# Substitutions in a nanobody against an anti-sigma-factor antagonist

Target, an anti-sigma-factor antagonist from Acidothermus: MTTMTADSLGSVSTTVLADGIVVRLGGSLDAASLPELRAALLTERPEGRDDVLVDASRVTEVHERALAILVAAVSWAEQTGGRLQFAAMSPALAETARYFAVHDLLPLLPGPGGRAERAALTVAGDGC

Starting nanobody (both chains numbered sequentially): QVQLVETGGGLVQAGGSLRLSCVASGGNVLIVSMGWFRQAPGKERDFVAGIRWRSGETYYQDSVKGRFTISRDNAKNTVYLQMNSLKPEDTAVYYCKAEFISLDPDGEFLDVWGRGTLVTVSS

Modelled complex:
């Protein structure tokens, strides 16, 4: 991102389902976003809501501390008997994860619209 | 708590070589990067060399390129700095620095420094 815009602020929204949650991430995930990210992703959950699906398709920038929460959240979901997966990742998130060489730790679901090809690049492209 | 311990410093004559080691131990962490900084008396602490842990990509300050080599041993959580063709201006305390992701549910991104090891290069 070459310029900051008035609407670059990060967003985190959560939808609670019977057997899990959907977390939607958007904008610039920076220091201001960390409390909401922790609350959505690193909180103890009631039994039966152990699966987390993250839609990060609208993320425009990711600070390293926000990325750390995403990586830890995958581990946390497994520790609590569930799992965390990404329905989609923006190029900005994928590039940042690759820069820190943790892209293989962020599971991406296969899906329509070339997501399988992007997921393969994200998972298999560690050597780039 | 994760800790960094440097070894390998000492006194060497100009043109000589030394190898520094830094071991990361403890904590429930993922290593993101490790590297070396140095501080000569009366000077600011300056970057020397770094390695992105999972990819192996390396970075060097221009003044040490071709003389210093950073490498890692993943199994031992250890980073090395091979210092060849040492000059008196390389005299400094060398500090190991590492970046970690905490895998505890706090999700912290951690910057950790070692205590340092003295390298003295005599003419």
């Amino acid at each position: 991102m070459t310029t900051m815009t008035a609407d670059s602020l990060g967003s985190v929204s959560t939808t609670v389902l019977a057997d899990g949650i959907v977390v939607r991430l958007g904008g610039s995930l920076d220091a201001a976003s960390l409390p909401e990210l922790r609350a959505a992703l690193l909180t103890e959950r009631p039994e039966g809501r152990d699966d987390v699906l993250v839609d990060a398709s609208r993320v425009t920038e990711v600070h390293e501390r926000a990325l750390a929460i995403l990586v830890a959240a995958v581990s946390w979901a497994e520790q609590t008997g569930g799992r965390l997966q990404f329905a989609a990742m923006s190029p900005a998130l994928a590039e940042t994860a690759r820069y820190f060489a943790v892209h293989d730790l962020l599971p991406l679901l296969p899906g329509p619209g070339g997501r399988a090809e992007r997921a393969a690049l994200t998972v298999a492209g560690d050597g780039c | 708590q994760v800790q960094l311990v440097e070894t390998g410093g000492g006194l060497v004559q100009a043109g000589g070589s030394l190898r520094l080691s830094c071991v990361a131990s403890g904590g429930n962490v993922l290593i993101v990067s490790m590297g070396w900084f140095r501080q000569a008396p009366g000077k600011e602490r300056d970057f020397v060399a770094g390695i992105r842990w999972r990819s192996g990509e390396t970075y060097y300050q221009d003044s040490v390129k071709g003389r210093f080599t950073i490498s890692r041993d993943n199994a031992k959580n250890t980073v090395y700095l091979q210092m060849n063709s040492l000059k008196p201006e390389d005299t400094a305390v060398y500090y190991c620095k590492a970046e970690f992701i905490s895998l505890d549910p706090d999700g912290e991104f951690l910057d950790v420094w070692g205590r340092g090891t003295l390298v003295t290069v005599s003419s």

All structures and binding outcomes here were computed, and none was measured.

## CDR2, CDR3 and the target helices

In round 1, R54L, L103R, D106V and F109I in the binder produced far looser predicted binding than the starting sequence, which remained the working design. R54 had formed a salt bridge with target D104, and F109 had rested against target E64, R65, A68 and F100. Losing that charge pair or the broad aromatic ring may have mattered, but the variant could not be placed reliably.

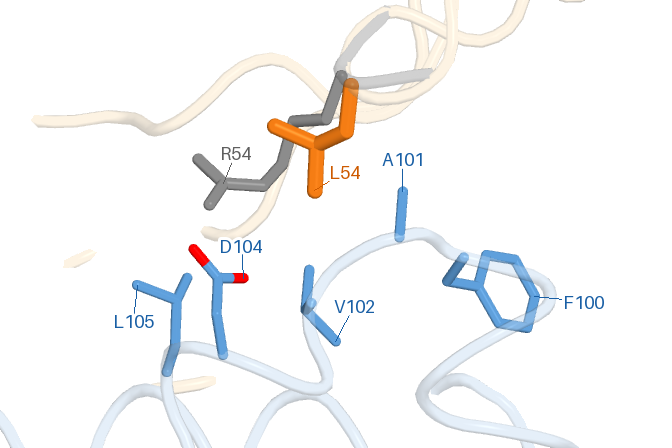
Binder R54L overlaid on the earlier pose near target A101, D104 and L105, with the old side chain gray, the new one orange and target residues blue. These views use one predicted model apiece and draw its polar contacts as dashes; some don't hold up in repeat predictions, and the text doesn't count them.

Carrying R52G, I101V, G107P and E108Y, the round 2 complex appeared much less stable in the model than the working design. Binder R52 had hydrogen-bonded to target Y99, I101 had packed against target A68 and V71, and E108 had paired with target R38. Valine might have underfilled the space at 101, though no dependable structure emerged to show it.

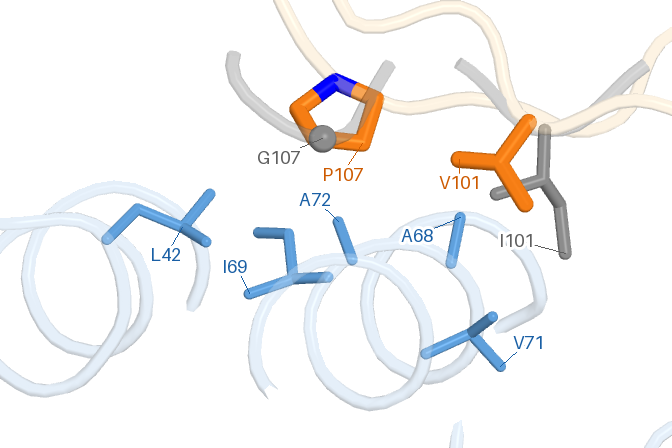
Binder G107P and I101V beside target L42, A68, I69, V71 and A72.

With R52L, R54K and I101V in round 3, predicted binding came out far weaker than for the working design. The two CDR2 arginines had engaged target Y99, A101, D104 and L105. The new pose was uncertain, and their replacement could not be separated from the shortening of binder I101.

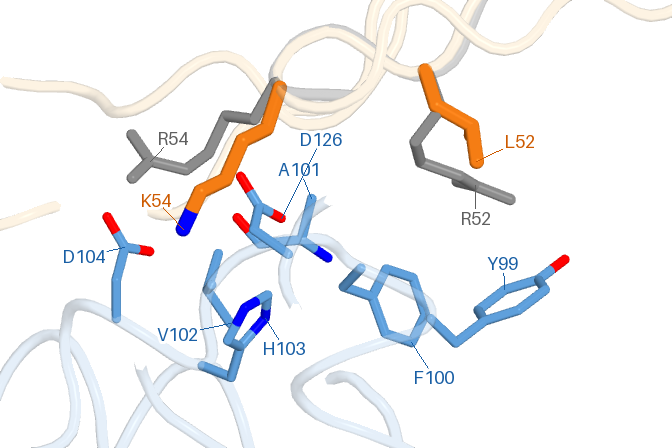
Binder R54K and R52L overlaid on the earlier pose near target Y99, A101 and D104.

In round 4, S33T, R52L and R54K produced much looser predicted binding, again without a trustworthy pose. Binder S33 had made no lasting contact, so one possibility was that the starting pose could not spare both arginines at once.

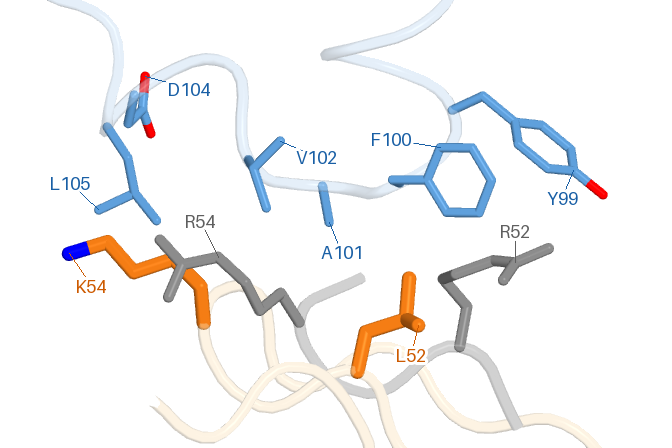
Binder R54K and R52L beside target Y99, A101, D104 and L105.

Carrying R52L, R54F and F109K, the modelled complex of round 5 appeared far less stable, and the working design stayed unchanged. Its geometry was unresolved, but neither leucine nor phenylalanine could have supplied the arginines' side-chain hydrogen bonds, and lysine was probably a poor substitute for a ring lying against target A68 and F100.

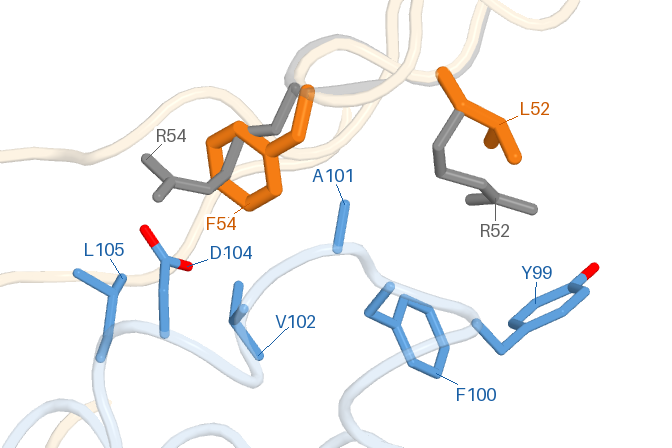
Binder R54F and R52L overlaid on the earlier pose near target Y99, A101 and D104.

With L30V, I31R, R52L and G107P in round 6, predicted binding came out stronger, and all four entered the working design. Binder G107 had only grazed the target, whereas proline nestled against target L42, A68, I69 and A72. Its ring plausibly covered this nonpolar patch while stiffening CDR3. Binder V30 and R31 only brushed target L105, and L52 gave up the hold on target Y99.

The pose also shifted. Binder V32 moved from target F100 to A101 and V102, binder S55 gained a backbone hydrogen bond to target D104, and binder R54 left target A101. Both R52L and G107P had appeared in rejected variants, a reminder that a group's result need not apply to each member.

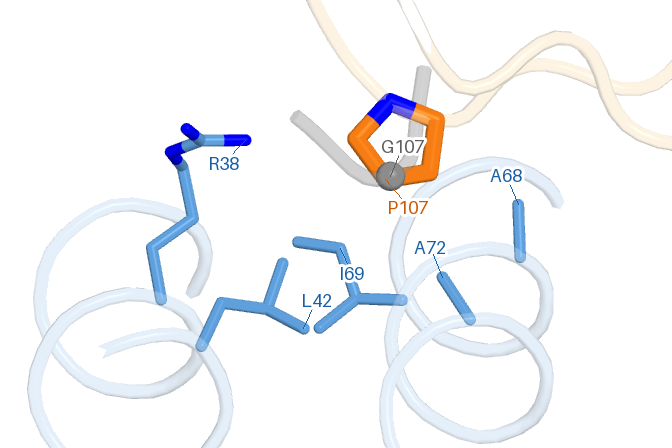
Binder G107P beside target R38, L42, A68, I69 and A72.

## The surface around target A68 and V71

In round 7, S55Y, I101F, D106F and E108D produced far looser predicted binding than the new working design, with no reliable placement. Binder S55 had hydrogen-bonded to target D104, while D106 and E108 had formed salt bridges with target R38 and R65, respectively. The added aromatic rings may have crowded the interface, and phenylalanine at 106 could not keep the charge pair.

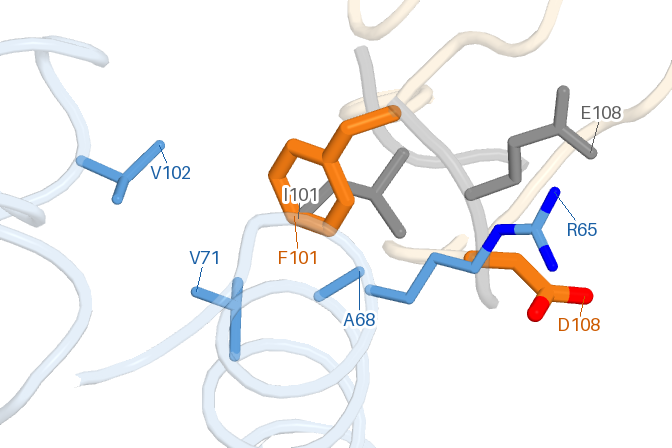
Binder I101F and E108D beside target R65, A68, V71 and V102.

Carrying V32I, Y59N, I101T and L103N, the computed complex of round 8 appeared much less stable and was set aside. Binder I32 touched target V102 and L105 instead of A101 and V102, and position 59 stayed out of contact. T101 still met target A68 and V71, but N103 lost leucine's packing against target A72. Polar side chains probably suited this nonpolar surface poorly, even though binder D106 gained a salt bridge with target R65.

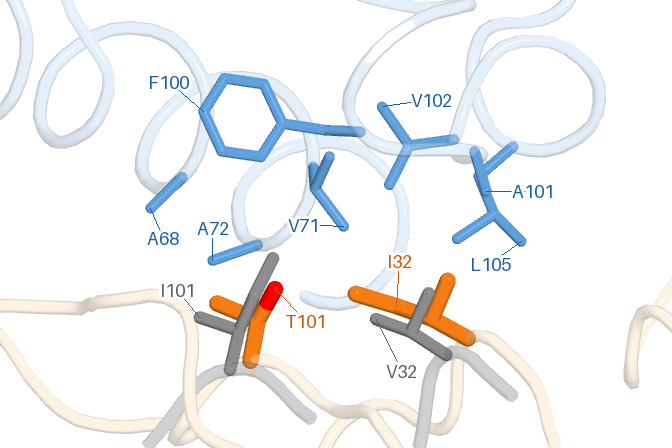
Binder V32I and I101T beside target A68, V71, A101, V102 and L105.

With I101L, L103T and E108R in round 9, predicted binding came out far weaker, so the working design stood. Binder L101 retained target A68 and V71 and reached A72, which T103 now scarcely touched. R108 replaced a salt bridge with a positive charge close to target R65, a likely source of repulsion. Binder V32 also lost target A101, and binder F109 traded target F100 for V71.

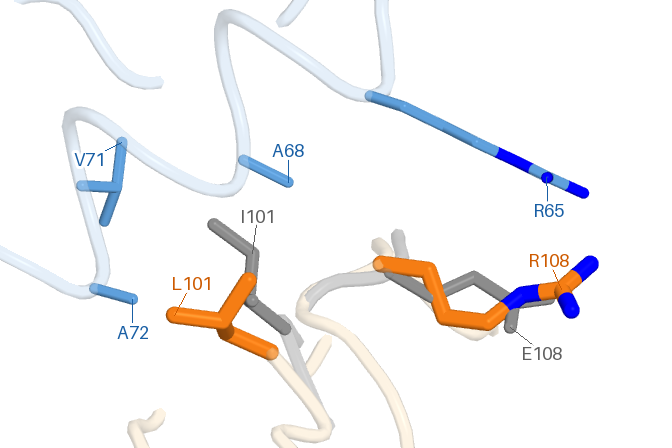
Binder I101L and E108R beside target R65, A68, V71 and A72.

## Around target R38, R65 and D104

In round 10, R54K, E99T and P105D produced tighter predicted binding and were carried forward. Binder K54 stayed against target L105 but lost the salt bridge that arginine had made with target E78 in the shifted pose. Neither T99 nor D105 in the binder made steady contact, although neighbouring D106 gained a salt bridge with target R65. A loop adjustment was possible, but the contacts did not clearly explain the gain.

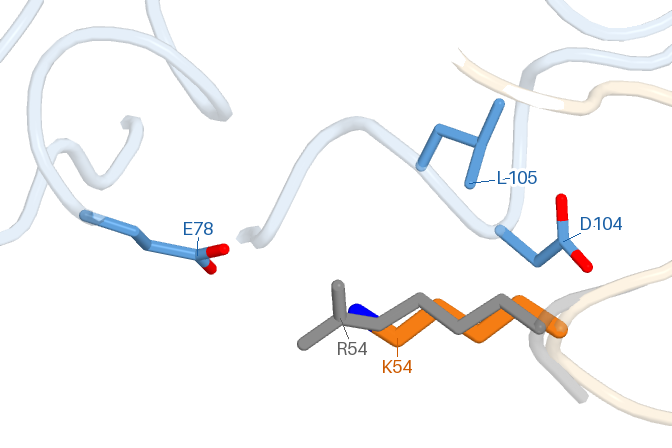
Binder R54K beside target E78, D104 and L105.

Carrying E57Q, D105K and P107G, the round 11 complex appeared less stable in the model and was not kept. Binder Q57 and K105 had no steady partners. Glycine surrendered proline's packing against target L42, A68, I69 and A72, and binder E108 lost its salt bridge with target R65. New contacts from binder K54 and L103 apparently did not compensate. This supported a role for proline without isolating it.

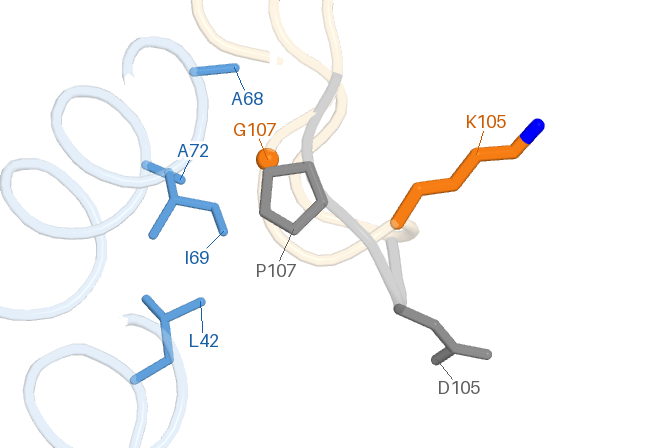
Binder P107G and D105K with target L42, A68, I69 and A72.

With S33T, F100V and E108Y in round 12, predicted binding came out stronger, and all three joined the working design. Binder T33 merely skimmed target A101, and binder position 100 had no steady contact before or after. Y108 lay against target R65 without glutamate's salt bridge. Aromatic rings can pair favourably with arginine, which may have helped, although the other substitutions could have acted through loop shape.

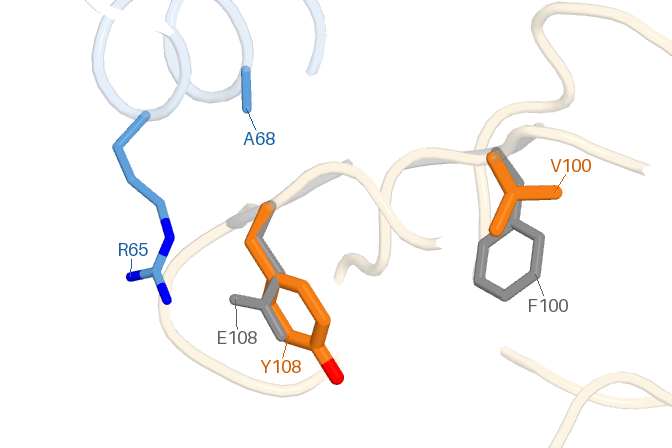
Binder E108Y and F100V with target R65 and A68.

In round 13, K54Q, S55N, D106N and P107I produced much looser predicted binding and were dropped. Binder N55 lost serine's hydrogen bonds to target D104, Q54 kept only target L105, and neutral N106 lost the salt bridge with target R38. I107 reached target R38 but left L42 and A72. Binder V32 and L103 lost their packing too, and binder E57 approached the like-charged target D104, suggesting disruption across the interface.

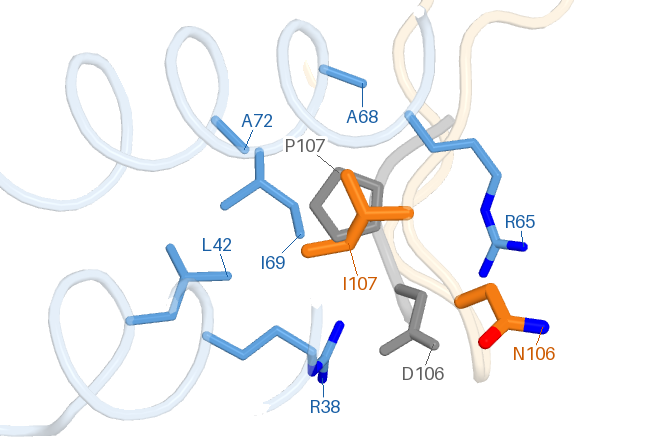
Binder P107I and D106N beside target R38, L42, R65, A68, I69 and A72.

## The target segment from F100 to L105

Carrying V32L, L103F, D106G and F109L, the modelled complex of round 14 appeared far less stable than the working design, which was retained. Binder F109 had spanned target E64, L67, A68, F100 and V102. Leucine probably covered less of that surface, while larger residues at 32 and 103 risked crowding and G106 could not form a salt bridge with target R38. No credible pose was available to distinguish these causes.

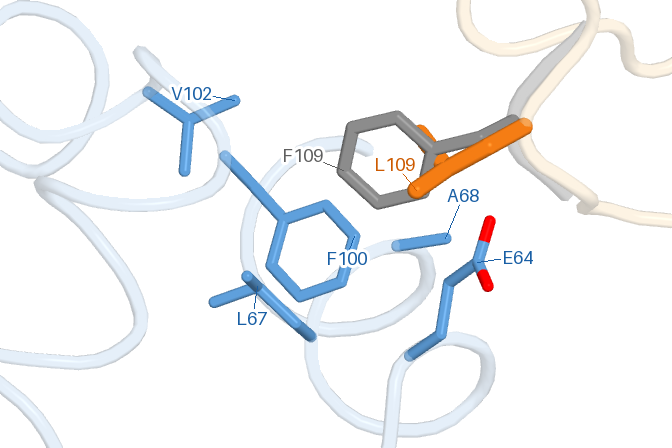
Binder F109L overlaid on the earlier pose near target E64, L67, A68, F100 and V102.

With V30A, R31Q, K54L and F109V in round 15, predicted binding came out far weaker, and none was kept. Binder V30 and R31 had made only glancing contact, whereas K54 had leaned on target D104 and L105. Losing that lysine or the F109 ring seemed the likelier cause, though the variant's placement was uncertain.

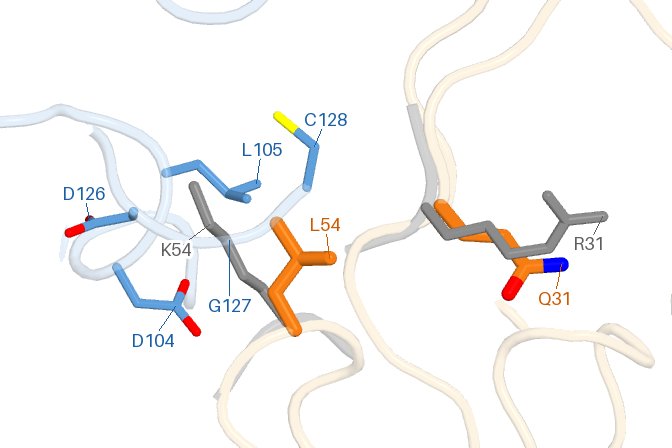
Binder K54L and R31Q overlaid on the earlier pose with target D104, L105 and D126 to C128.

## The interface as a whole

The best design overall came from round 12, with predicted binding far stronger than at the start. It carried L30V, I31R, S33T, R52L, R54K, E99T, F100V, P105D, G107P and E108Y.

Final nanobody: QVQLVETGGGLVQAGGSLRLSCVASGGNVVRVTMGWFRQAPGKERDFVAGILWKSGETYYQDSVKGRFTISRDNAKNTVYLQMNSLKPEDTAVYYCKATVISLDDDPYFLDVWGRGTLVTVSS

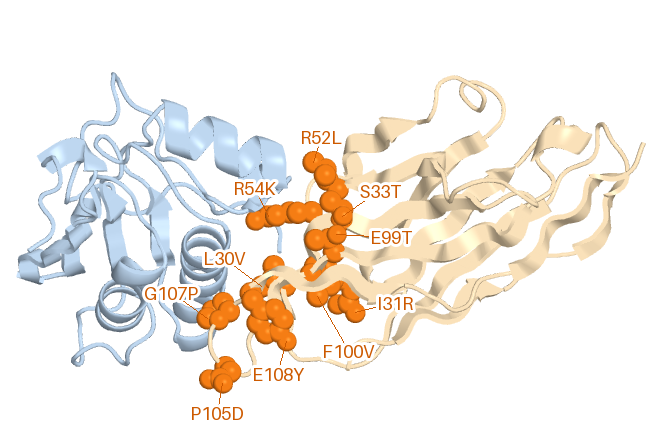
The final complex, with the target pale blue, the binder pale orange and side chains differing from the start as orange spheres.

The predictions favored a closely fitted nonpolar core: binder P107 against target L42, A68, I69 and A72, binder I101 against target A68 and V71, and binder L103 against target A72. An aromatic F109 bridged target E64, L67 and A68 to F100 and V102, while the binder's compact V32 met target A101 and V102. Around this core, they favored a small hydrogen-bonding S55 and a long, basic K54 near target D104, an acidic D106 facing target R38, and tyrosine or glutamate at 108 beside target R65.

They disfavored variants that removed the F109 ring, reshaped I101, enlarged V32 or S55, made L103 polar, neutralised D106 or placed a positive charge at 108. Because every round combined substitutions, these preferences remained inferences from recurring patterns, each dependent on the surrounding sequence and pose.